# Nanobody contacts with a DUF488 domain-containing protein

The starting design was a nanobody modelled against a DUF488 domain-containing protein from unclassified Caudoviricetes, which it engaged mainly through CDR3.

Target sequence: MEVYTYQLSNVRKVMDLGVPYMDTSIKSGDWMLAPTWTLLAAYKYNGLSEADYTKGYNQLLEDRLIEFPEYFSELFNVEVLAVGCYCRPGKFCHRHLLVKFLDKHTECIYRGEIK

Starting nanobody: QVQLVESGGGLAQAGGSLRLSCAASGRTDYIKTMAWFRQPPGKEREFVAAGLWGDGGTYYADSVKGRFTISRDNAKNTVYLQMNSLKPEDTAVYYCAASILSVLYNEDYFKYWGQGTQVTVSS

In silico complex, binder last:
Amino acid sequence: MEVYTYQLSNVRKVMDLGVPYMDTSIKSGDWMLAPTWTLLAAYKYNGLSEADYTKGYNQLLEDRLIEFPEYFSELFNVEVLAVGCYCRPGKFCHRHLLVKFLDKHTECIYRGEIK
Amino acid sequence: QVQLVESGGGLAQAGGSLRLSCAASGRTDYIKTMAWFRQPPGKEREFVAAGLWGDGGTYYADSVKGRFTISRDNAKNTVYLQMNSLKPEDTAVYYCAASILSVLYNEDYFKYWGQGTQVTVSS
Repeated sequence: MEVYTYQLSNVRKVMDLGVPYMDTSIKSGDWMLAPTWTLLAAYKYNGLSEADYTKGYNQLLEDRLIEFPEYFSELFNVEVLAVGCYCRPGKFCHRHLLVKFLDKHTECIYRGEIK
Repeated sequence: QVQLVESGGGLAQAGGSLRLSCAASGRTDYIKTMAWFRQPPGKEREFVAAGLWGDGGTYYADSVKGRFTISRDNAKNTVYLQMNSLKPEDTAVYYCAASILSVLYNEDYFKYWGQGTQVTVSS
């Protein structure tokens, strides 16, 4: 799998390239790959470290993989994918954690941010 | 895990209208794109229209833009293709397709397909 990241404000460029994409933000309808509000609030308001946020997000994805194996089987067979979030480049963001999760389960090459 | 069933095909006169329906059943809660493709006689299958669930946008091939409208009934997981001002060139087998990805145009990214419905437009 070849994986890109993008910022949601740049979705038009992703569409123009013809790359399949997924919005992974909490506000989108694509909740399967999004963090929960509980996890985000723990990080933003209750002092959860980046390391513990990372563990929590990875655990969310592993639990969903067990519960929805057909979804992840289809996802892991995708040849090219862009994963998006609101966060600006250089910020700590779950979309980069998602790239690592995908690499763990289906050997992938991170191609960088689509700008 | 997703089944798609097309209906509404048939014979129409040039300048007429038809409405196609595509009902989705099974594990539809993670479908992000539903689209229409068509295969004219002796030609490759081609993109017609798509609806993206995430951003709500609709997208059309240039050959049908302004004549065809894709719409959906979210409560029924059903997508429609309203085909107006039909031409003999619109004669094809029409296929409904679905994907867990946000994707346009390229049929290779659509995992789920209906069996097709024939549309024939006579001059």

Every structure and binding outcome described here was computed, and none was measured. Numbering is sequential along each chain and follows no antibody scheme. Residues belong to the nanobody unless labelled as the target's.

In CDR3, S102 formed a backbone-to-backbone hydrogen bond with target Y21. L101 lay against target P20, M22 and V78, with V103 and Y109 also meeting that proline, while I100, K111 and Y112 gathered around target E74. Outside CDR3, Q1, Y30, K32 and Y59 touched target E70, Y71, D30 and M15, respectively.

## The flanks of the interface

Design 1 made Y59→F + K111→R, at residues touching target M15 and E74, respectively. Predicted affinity was essentially unchanged, and the starting design remained the incumbent, the best so far and the basis for further changes. Both contacts persisted, as might be expected when a ring and a positive charge are conserved.

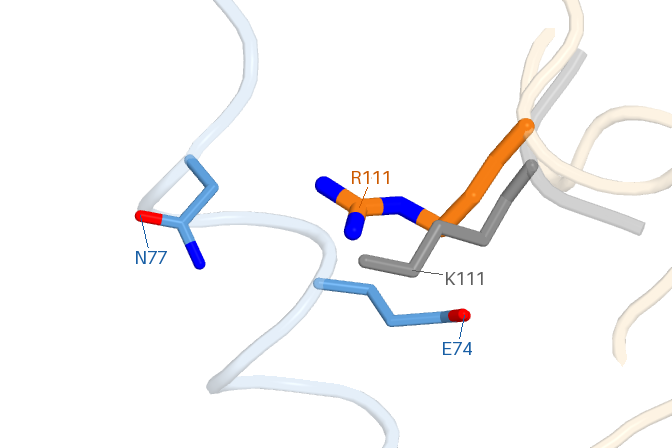
K111→R beside target E74 and N77, with the old side chain gray, the new one orange and target residues blue. The close-ups each come from a single predicted structure, whose polar contacts are dashed; the text goes by what most predictions agree on, which may be fewer bonds.

In design 2, Y109→F removed the hydroxyl from the ring resting on target P20. Predicted affinity held steady, and the change was not kept. F109 met target P20 and V80, suggesting that this nonpolar patch had little use for the hydroxyl.

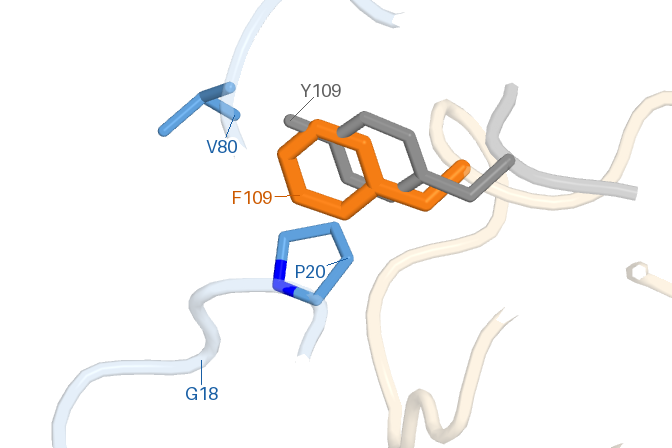
Y109→F with target G18, P20 and V80.

Design 3 combined Y30→W + Y59→Q + I100→V + S102→I, where the original residues contacted target Y71, M15, E74 and Y21, respectively. It was expected to be a much weaker binder. W30 spread across target F68, E70 and Y71, V100 and I102 kept their partners, and Q59 only grazed target M15. Poorer packing on that methionine may have contributed, but no change was isolated.

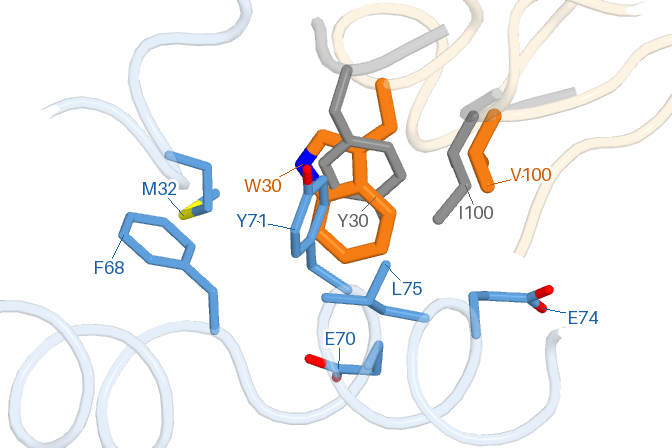
Y30→W and I100→V with target M32, F68, E70, Y71, E74 and L75.

## Loop residues in and around the contact surface

Design 4 introduced D29→E + E107→R in CDR1 and CDR3, where neither residue had a lasting contact with the target. Predicted affinity rose, and this design became the incumbent. The new residues also lacked steady contacts, so direct interactions did not explain the gain. The added positive charge may have suited a site bearing target D30, E70 and E74.

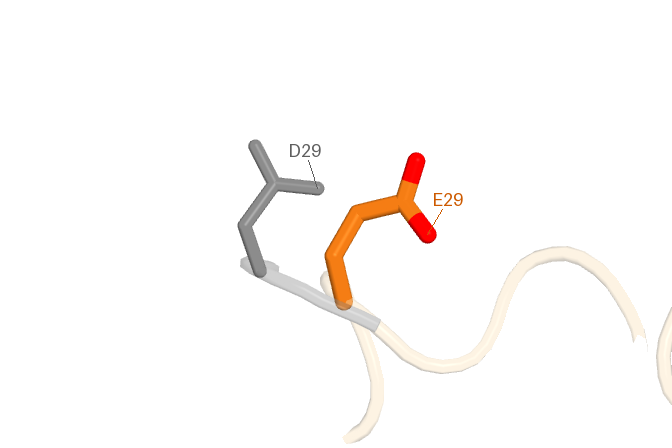
D29→E, with no target residue near enough to draw.

Design 5 carried S102→A + Y109→P. In the incumbent, the serine paired with the backbone of target Y21 and the tyrosine covered target P20 and V80. Predicted affinity fell sharply, and the nanobody could not be placed reliably. Proline removes the aromatic ring and restricts the backbone, so it may have distorted CDR3, although the alanine could have shared the blame.

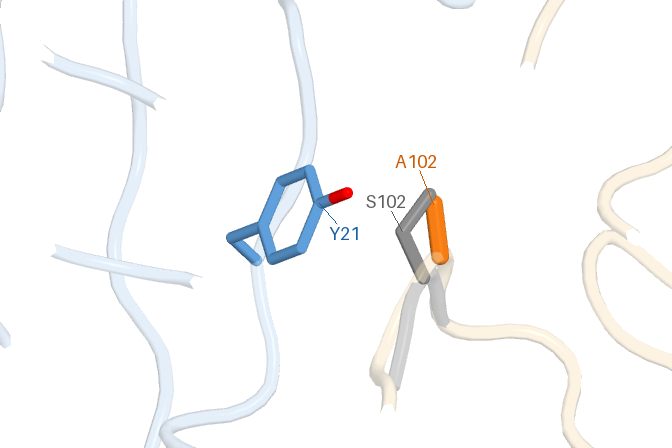
S102→A beside target Y21, with the variant superimposed on the earlier design's pose.

In design 6, F110→Y added a hydroxyl to a CDR3 residue with no persistent target contact. The result was expected to be a stronger binder and replaced the incumbent. Y110 did not steadily engage the target either, leaving the gain unexplained by contacts; an effect on loop conformation was one possibility.

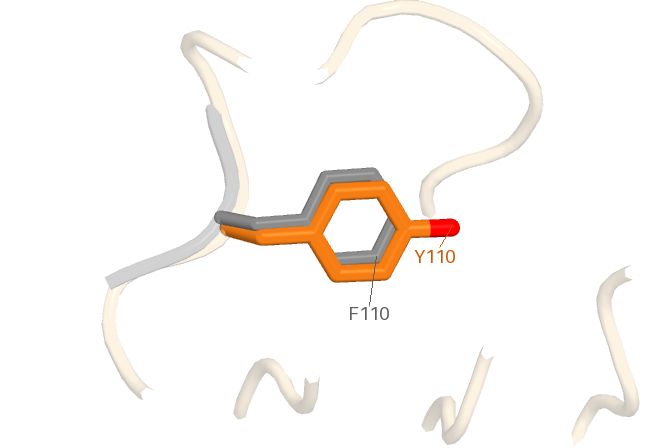
F110→Y, with no target residue close enough to show.

## CDR1 and the centre of CDR3

Design 7 applied S102→G + Y109→F to the residues on target Y21 and on target P20 and V80. A large fall in predicted affinity followed. The nanobody shifted: G102 traded target Y21 for a backbone hydrogen bond to target D30, F109 met target P20 and V78, and Y30 and Y59 lost their contacts. Because Y109→F alone had been neutral, the flexible glycine was the likelier cause.

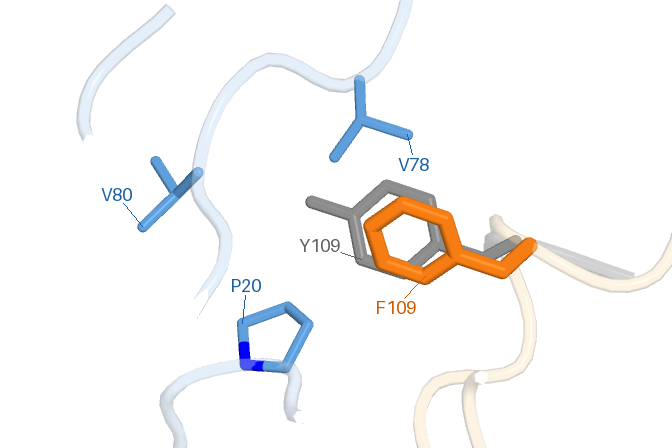
Y109→F with target P20, V78 and V80, the old binder superimposed on the new pose.

Design 8 made Y30→I + L104→I. In the incumbent, Y30 touched target M32 and Y71, and L104 touched target M15. Predicted affinity dropped steeply. I104 kept its partner, but I30 reached only target Y71, and losses elsewhere included a salt bridge from R27 to target E70. The smaller residue at position 30 probably spanned its patch less well, although both changes may have mattered.

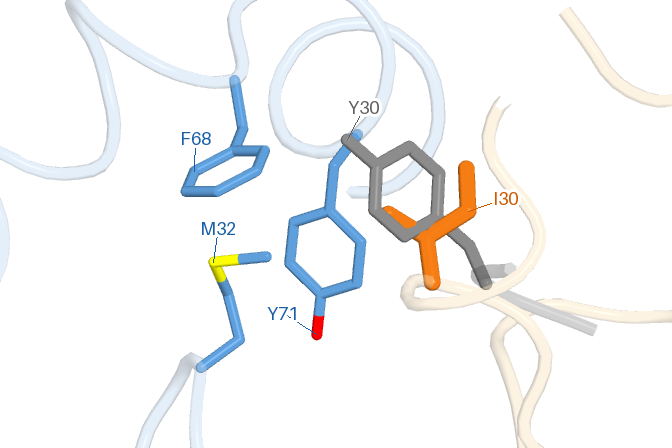
Y30→I with target M32, F68 and Y71.

Design 9, Y30→V + S102→T, altered the same tyrosine and the serine paired with target Y21. It was expected to bind far more weakly. T102 kept the pairing and added a hydrogen bond to the backbone of target Y21, and K32 gained a salt bridge to target D30. V30, however, missed target M32, again suggesting that a short aliphatic side chain was a poor substitute for tyrosine.

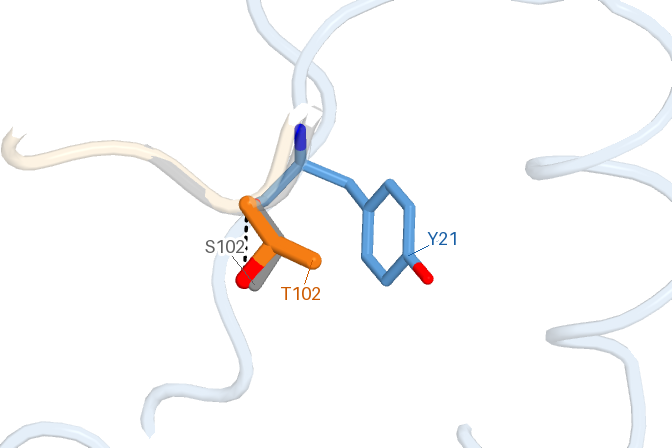
S102→T beside target Y21.

Design 10 combined L101→E + S102→I + Y109→V + Y112→R. L101 had contacted target P20, M22, V78 and L81, and the others target Y21, P20 with V80, and E74, respectively. Predicted affinity fell greatly. The nanobody adopted a different pose, with E101 and V109 on target T38, I102 on target L39 and L48, and R112 disengaged. Placing a carboxylate against the nonpolar patch plausibly helped to disfavor the original site.

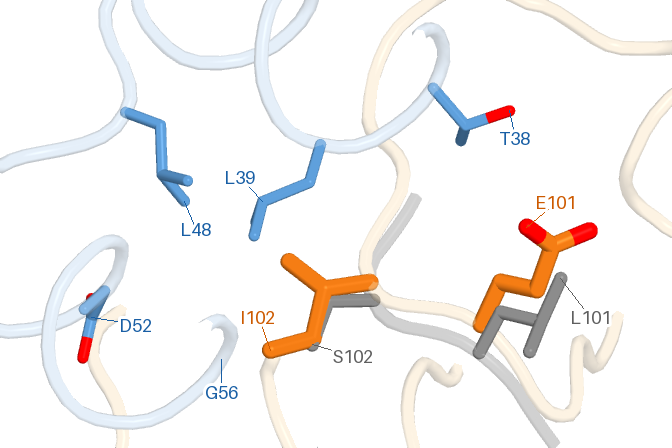
S102→I and L101→E with target T38, L39, L48, D52 and G56, the old binder superimposed on the new pose.

In design 11, R27→P + L52→S replaced the arginine salt-bridged to target E70 and a CDR2 leucine that brushed target Y21. A much weaker binder was predicted. P27 scarcely reached target E70, and S52 had no stable contact. Loss of the charge pair was a plausible cause, as was a change in the shape of either loop.

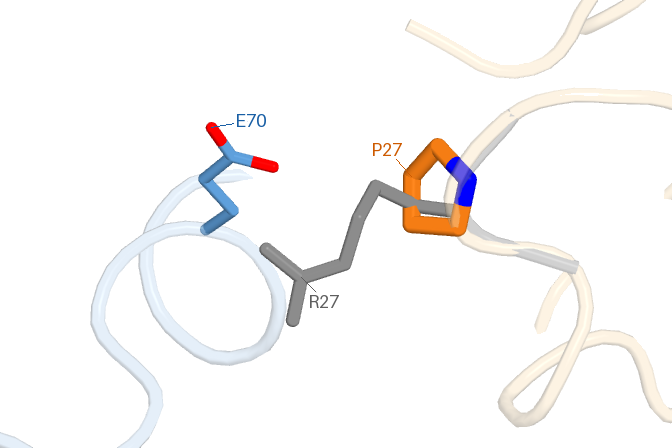
R27→P beside target E70.

## The target's Y21 strand and its surroundings

Design 12 introduced S102→W + V103→T + D108→N + Y109→F. S102 had touched only target Y21, V103 target P20, and Y109 target P20 and V80, while D108 had no regular partner. Predicted affinity rose, and all four changes passed into the new incumbent. W102 retained the backbone bond and extended over target Y21, M22, D23, G29 and D30, and K32 gained a salt bridge to target D30. Contacts at the other changed positions stayed the same, so the broad indole ring was the likeliest contributor, though it was never tested alone.

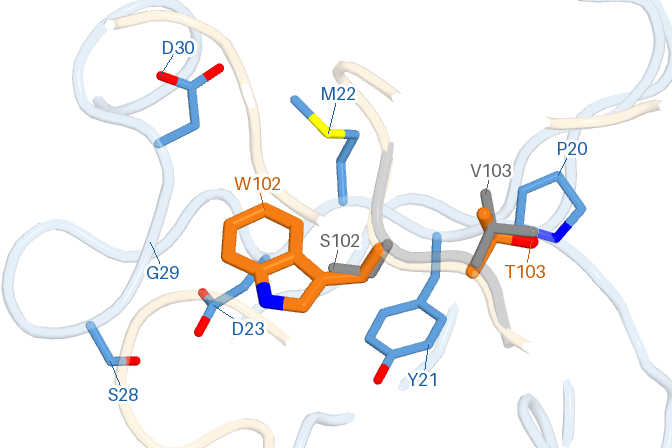
S102→W and V103→T with target P20, Y21, M22, D23, S28, G29 and D30.

Design 13 carried W53→E + I100→Y. The tryptophan had skimmed target S28 and G29, and the isoleucine had rested on target E74. Predicted affinity fell markedly. E53 made no lasting contact, and although Y100 still met target E74, Y112 lost its hydrogen bond and packing there. The larger ring may have displaced Y112, and the added negative charge may have been unwelcome at this acidic site.

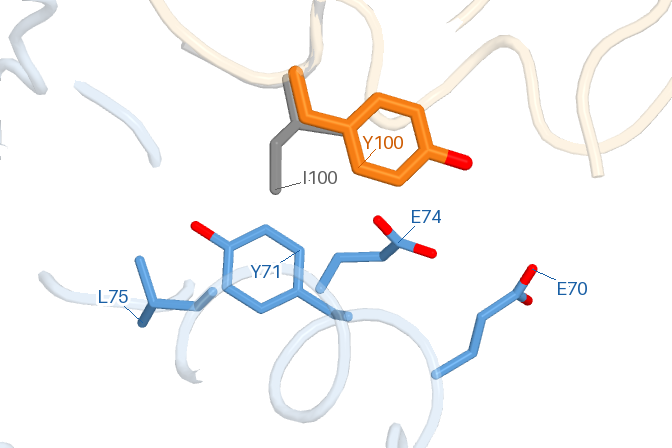
I100→Y with target E70, Y71, E74 and L75.

Design 14 made the single change L52→I, at a residue in marginal contact with target M15 and Y21. It was expected to be a weaker binder. I52 brushed only target Y21, and W102 lost contact with target G29, suggesting that leucine helped to position the tryptophan.

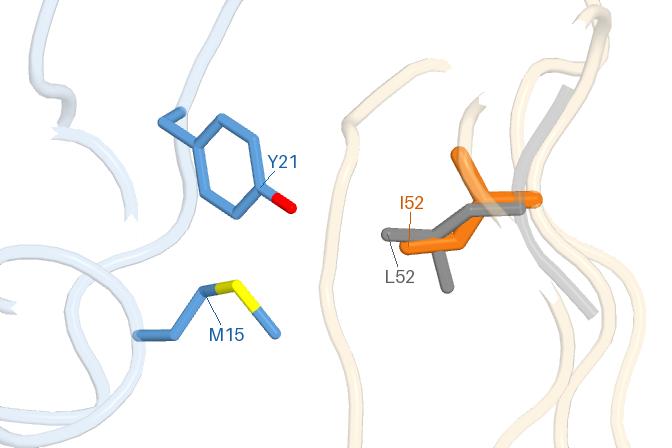
L52→I with target M15 and Y21.

## The target's acidic residues and P20 patch

Design 15 combined K32→A + L52→I + G56→E + I100→R. K32 had been salt-bridged to target D30 and I100 had lain against target E74; L52 and G56 had lightly touched target M15, with L52 also near target Y21. Predicted affinity fell steeply, and no dependable pose emerged. Removing the salt bridge may have compounded the cost of L52→I, but the effects could not be separated.

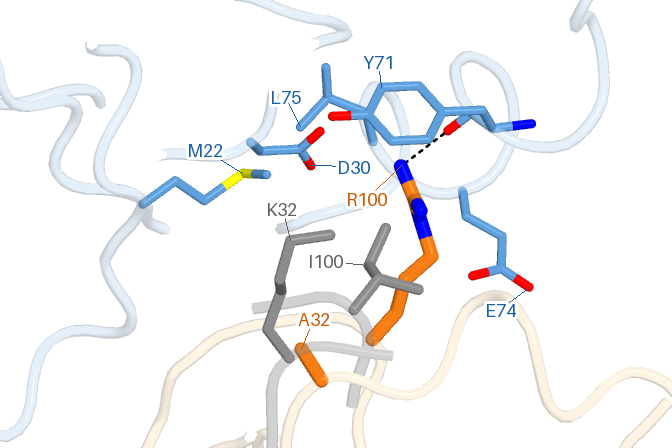
I100→R and K32→A with target M22, D30, Y71, E74 and L75.

Design 16 made Y30→F + L101→P + Y105→W + F109→L. Y30 had contacted target M32 and Y71, L101 and F109 had covered the patch around target P20, and Y105 had no steady partner. The design was expected to be a far weaker binder, and its placement was too uncertain to assign contacts. Proline at 101 may have both reduced nonpolar packing and disturbed the adjacent backbone pairing.

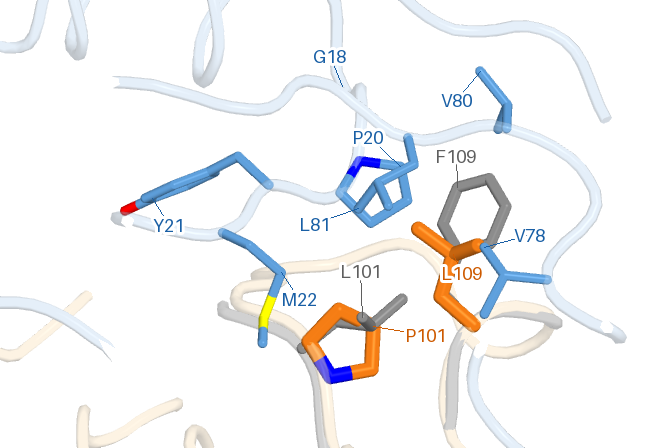
L101→P and F109→L with target G18, P20, Y21, M22, V78, V80 and L81, the variant superimposed on the earlier design's pose.

In design 17, F109→Y returned the hydroxyl to the ring on target P20 and V80. Predicted affinity stayed about level, so the incumbent kept phenylalanine. Y109 touched only target P20, but as in design 2, either ring appeared adequate.

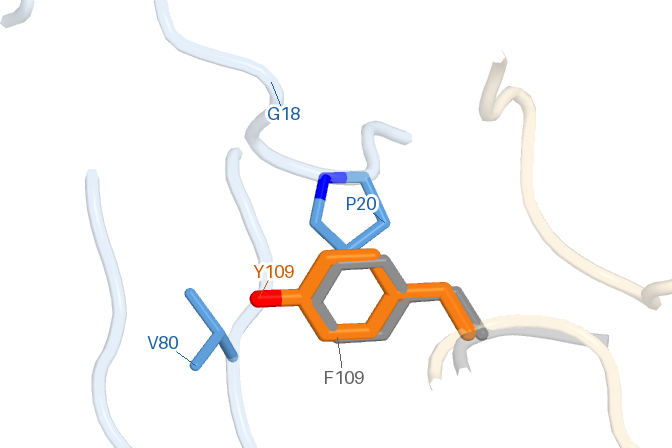
F109→Y with target G18, P20 and V80.

Design 18 applied K32→R + Y112→I to the lysine paired with target D30 and the tyrosine hydrogen-bonded to target E74. Predicted affinity fell far below the incumbent's. R32 preserved the salt bridge and touched target M22, whereas both I112 and K111 lost target E74, and W102 lost target G29. Isoleucine cannot supply tyrosine's side-chain hydrogen bond, making disruption around target E74 the more likely explanation.

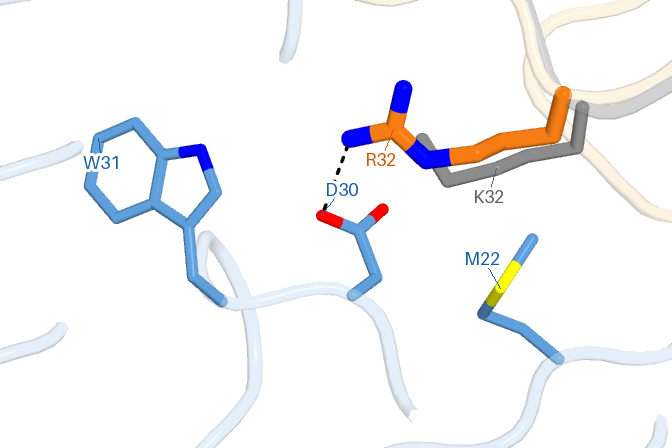
K32→R with target M22, D30 and W31.

## The interface as a whole

Design 12 was the best overall, with a confidently modelled interface, and was expected to be a much stronger binder than the starting nanobody. It carried D29→E + S102→W + V103→T + E107→R + D108→N + Y109→F + F110→Y.

Final nanobody: QVQLVESGGGLAQAGGSLRLSCAASGRTEYIKTMAWFRQPPGKEREFVAAGLWGDGGTYYADSVKGRFTISRDNAKNTVYLQMNSLKPEDTAVYYCAASILWTLYNRNFYKYWGQGTQVTVSS

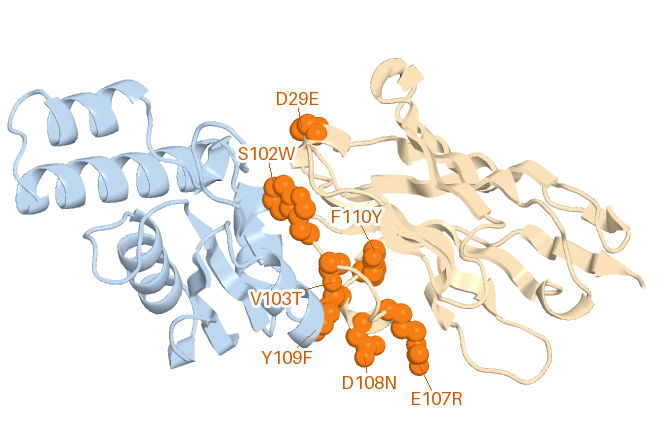
The whole final complex, with the target pale blue, the nanobody pale orange and side chains that differ from the start shown as orange spheres.

The predictions favored a CDR3 that paired its backbone with target Y21 at position 102, where the best design also laid a tryptophan across the neighbouring strand and loop. The nonpolar patch around target P20 was best served by leucine at 101 and either phenylalanine or tyrosine at 109. Around this core, the favored design matched R27, K32 and K111 to target E70, D30 and E74, respectively, with I100 and the hydrogen-bonding Y112 also on target E74. It kept Y30 across target M32 and Y71, and L104 and an aromatic residue at 59 on target M15. Residues with little direct contact mattered too: the predictions preferred leucine to isoleucine at 52, tyrosine to phenylalanine at 110, and E29 together with R107.

The predictions disfavored designs with proline at 27, 101 or 109, a negative charge at 101, glycine at 102, or replacements for Y30, I100 or Y112. These changes were all made alongside others, so each caution remains an inference.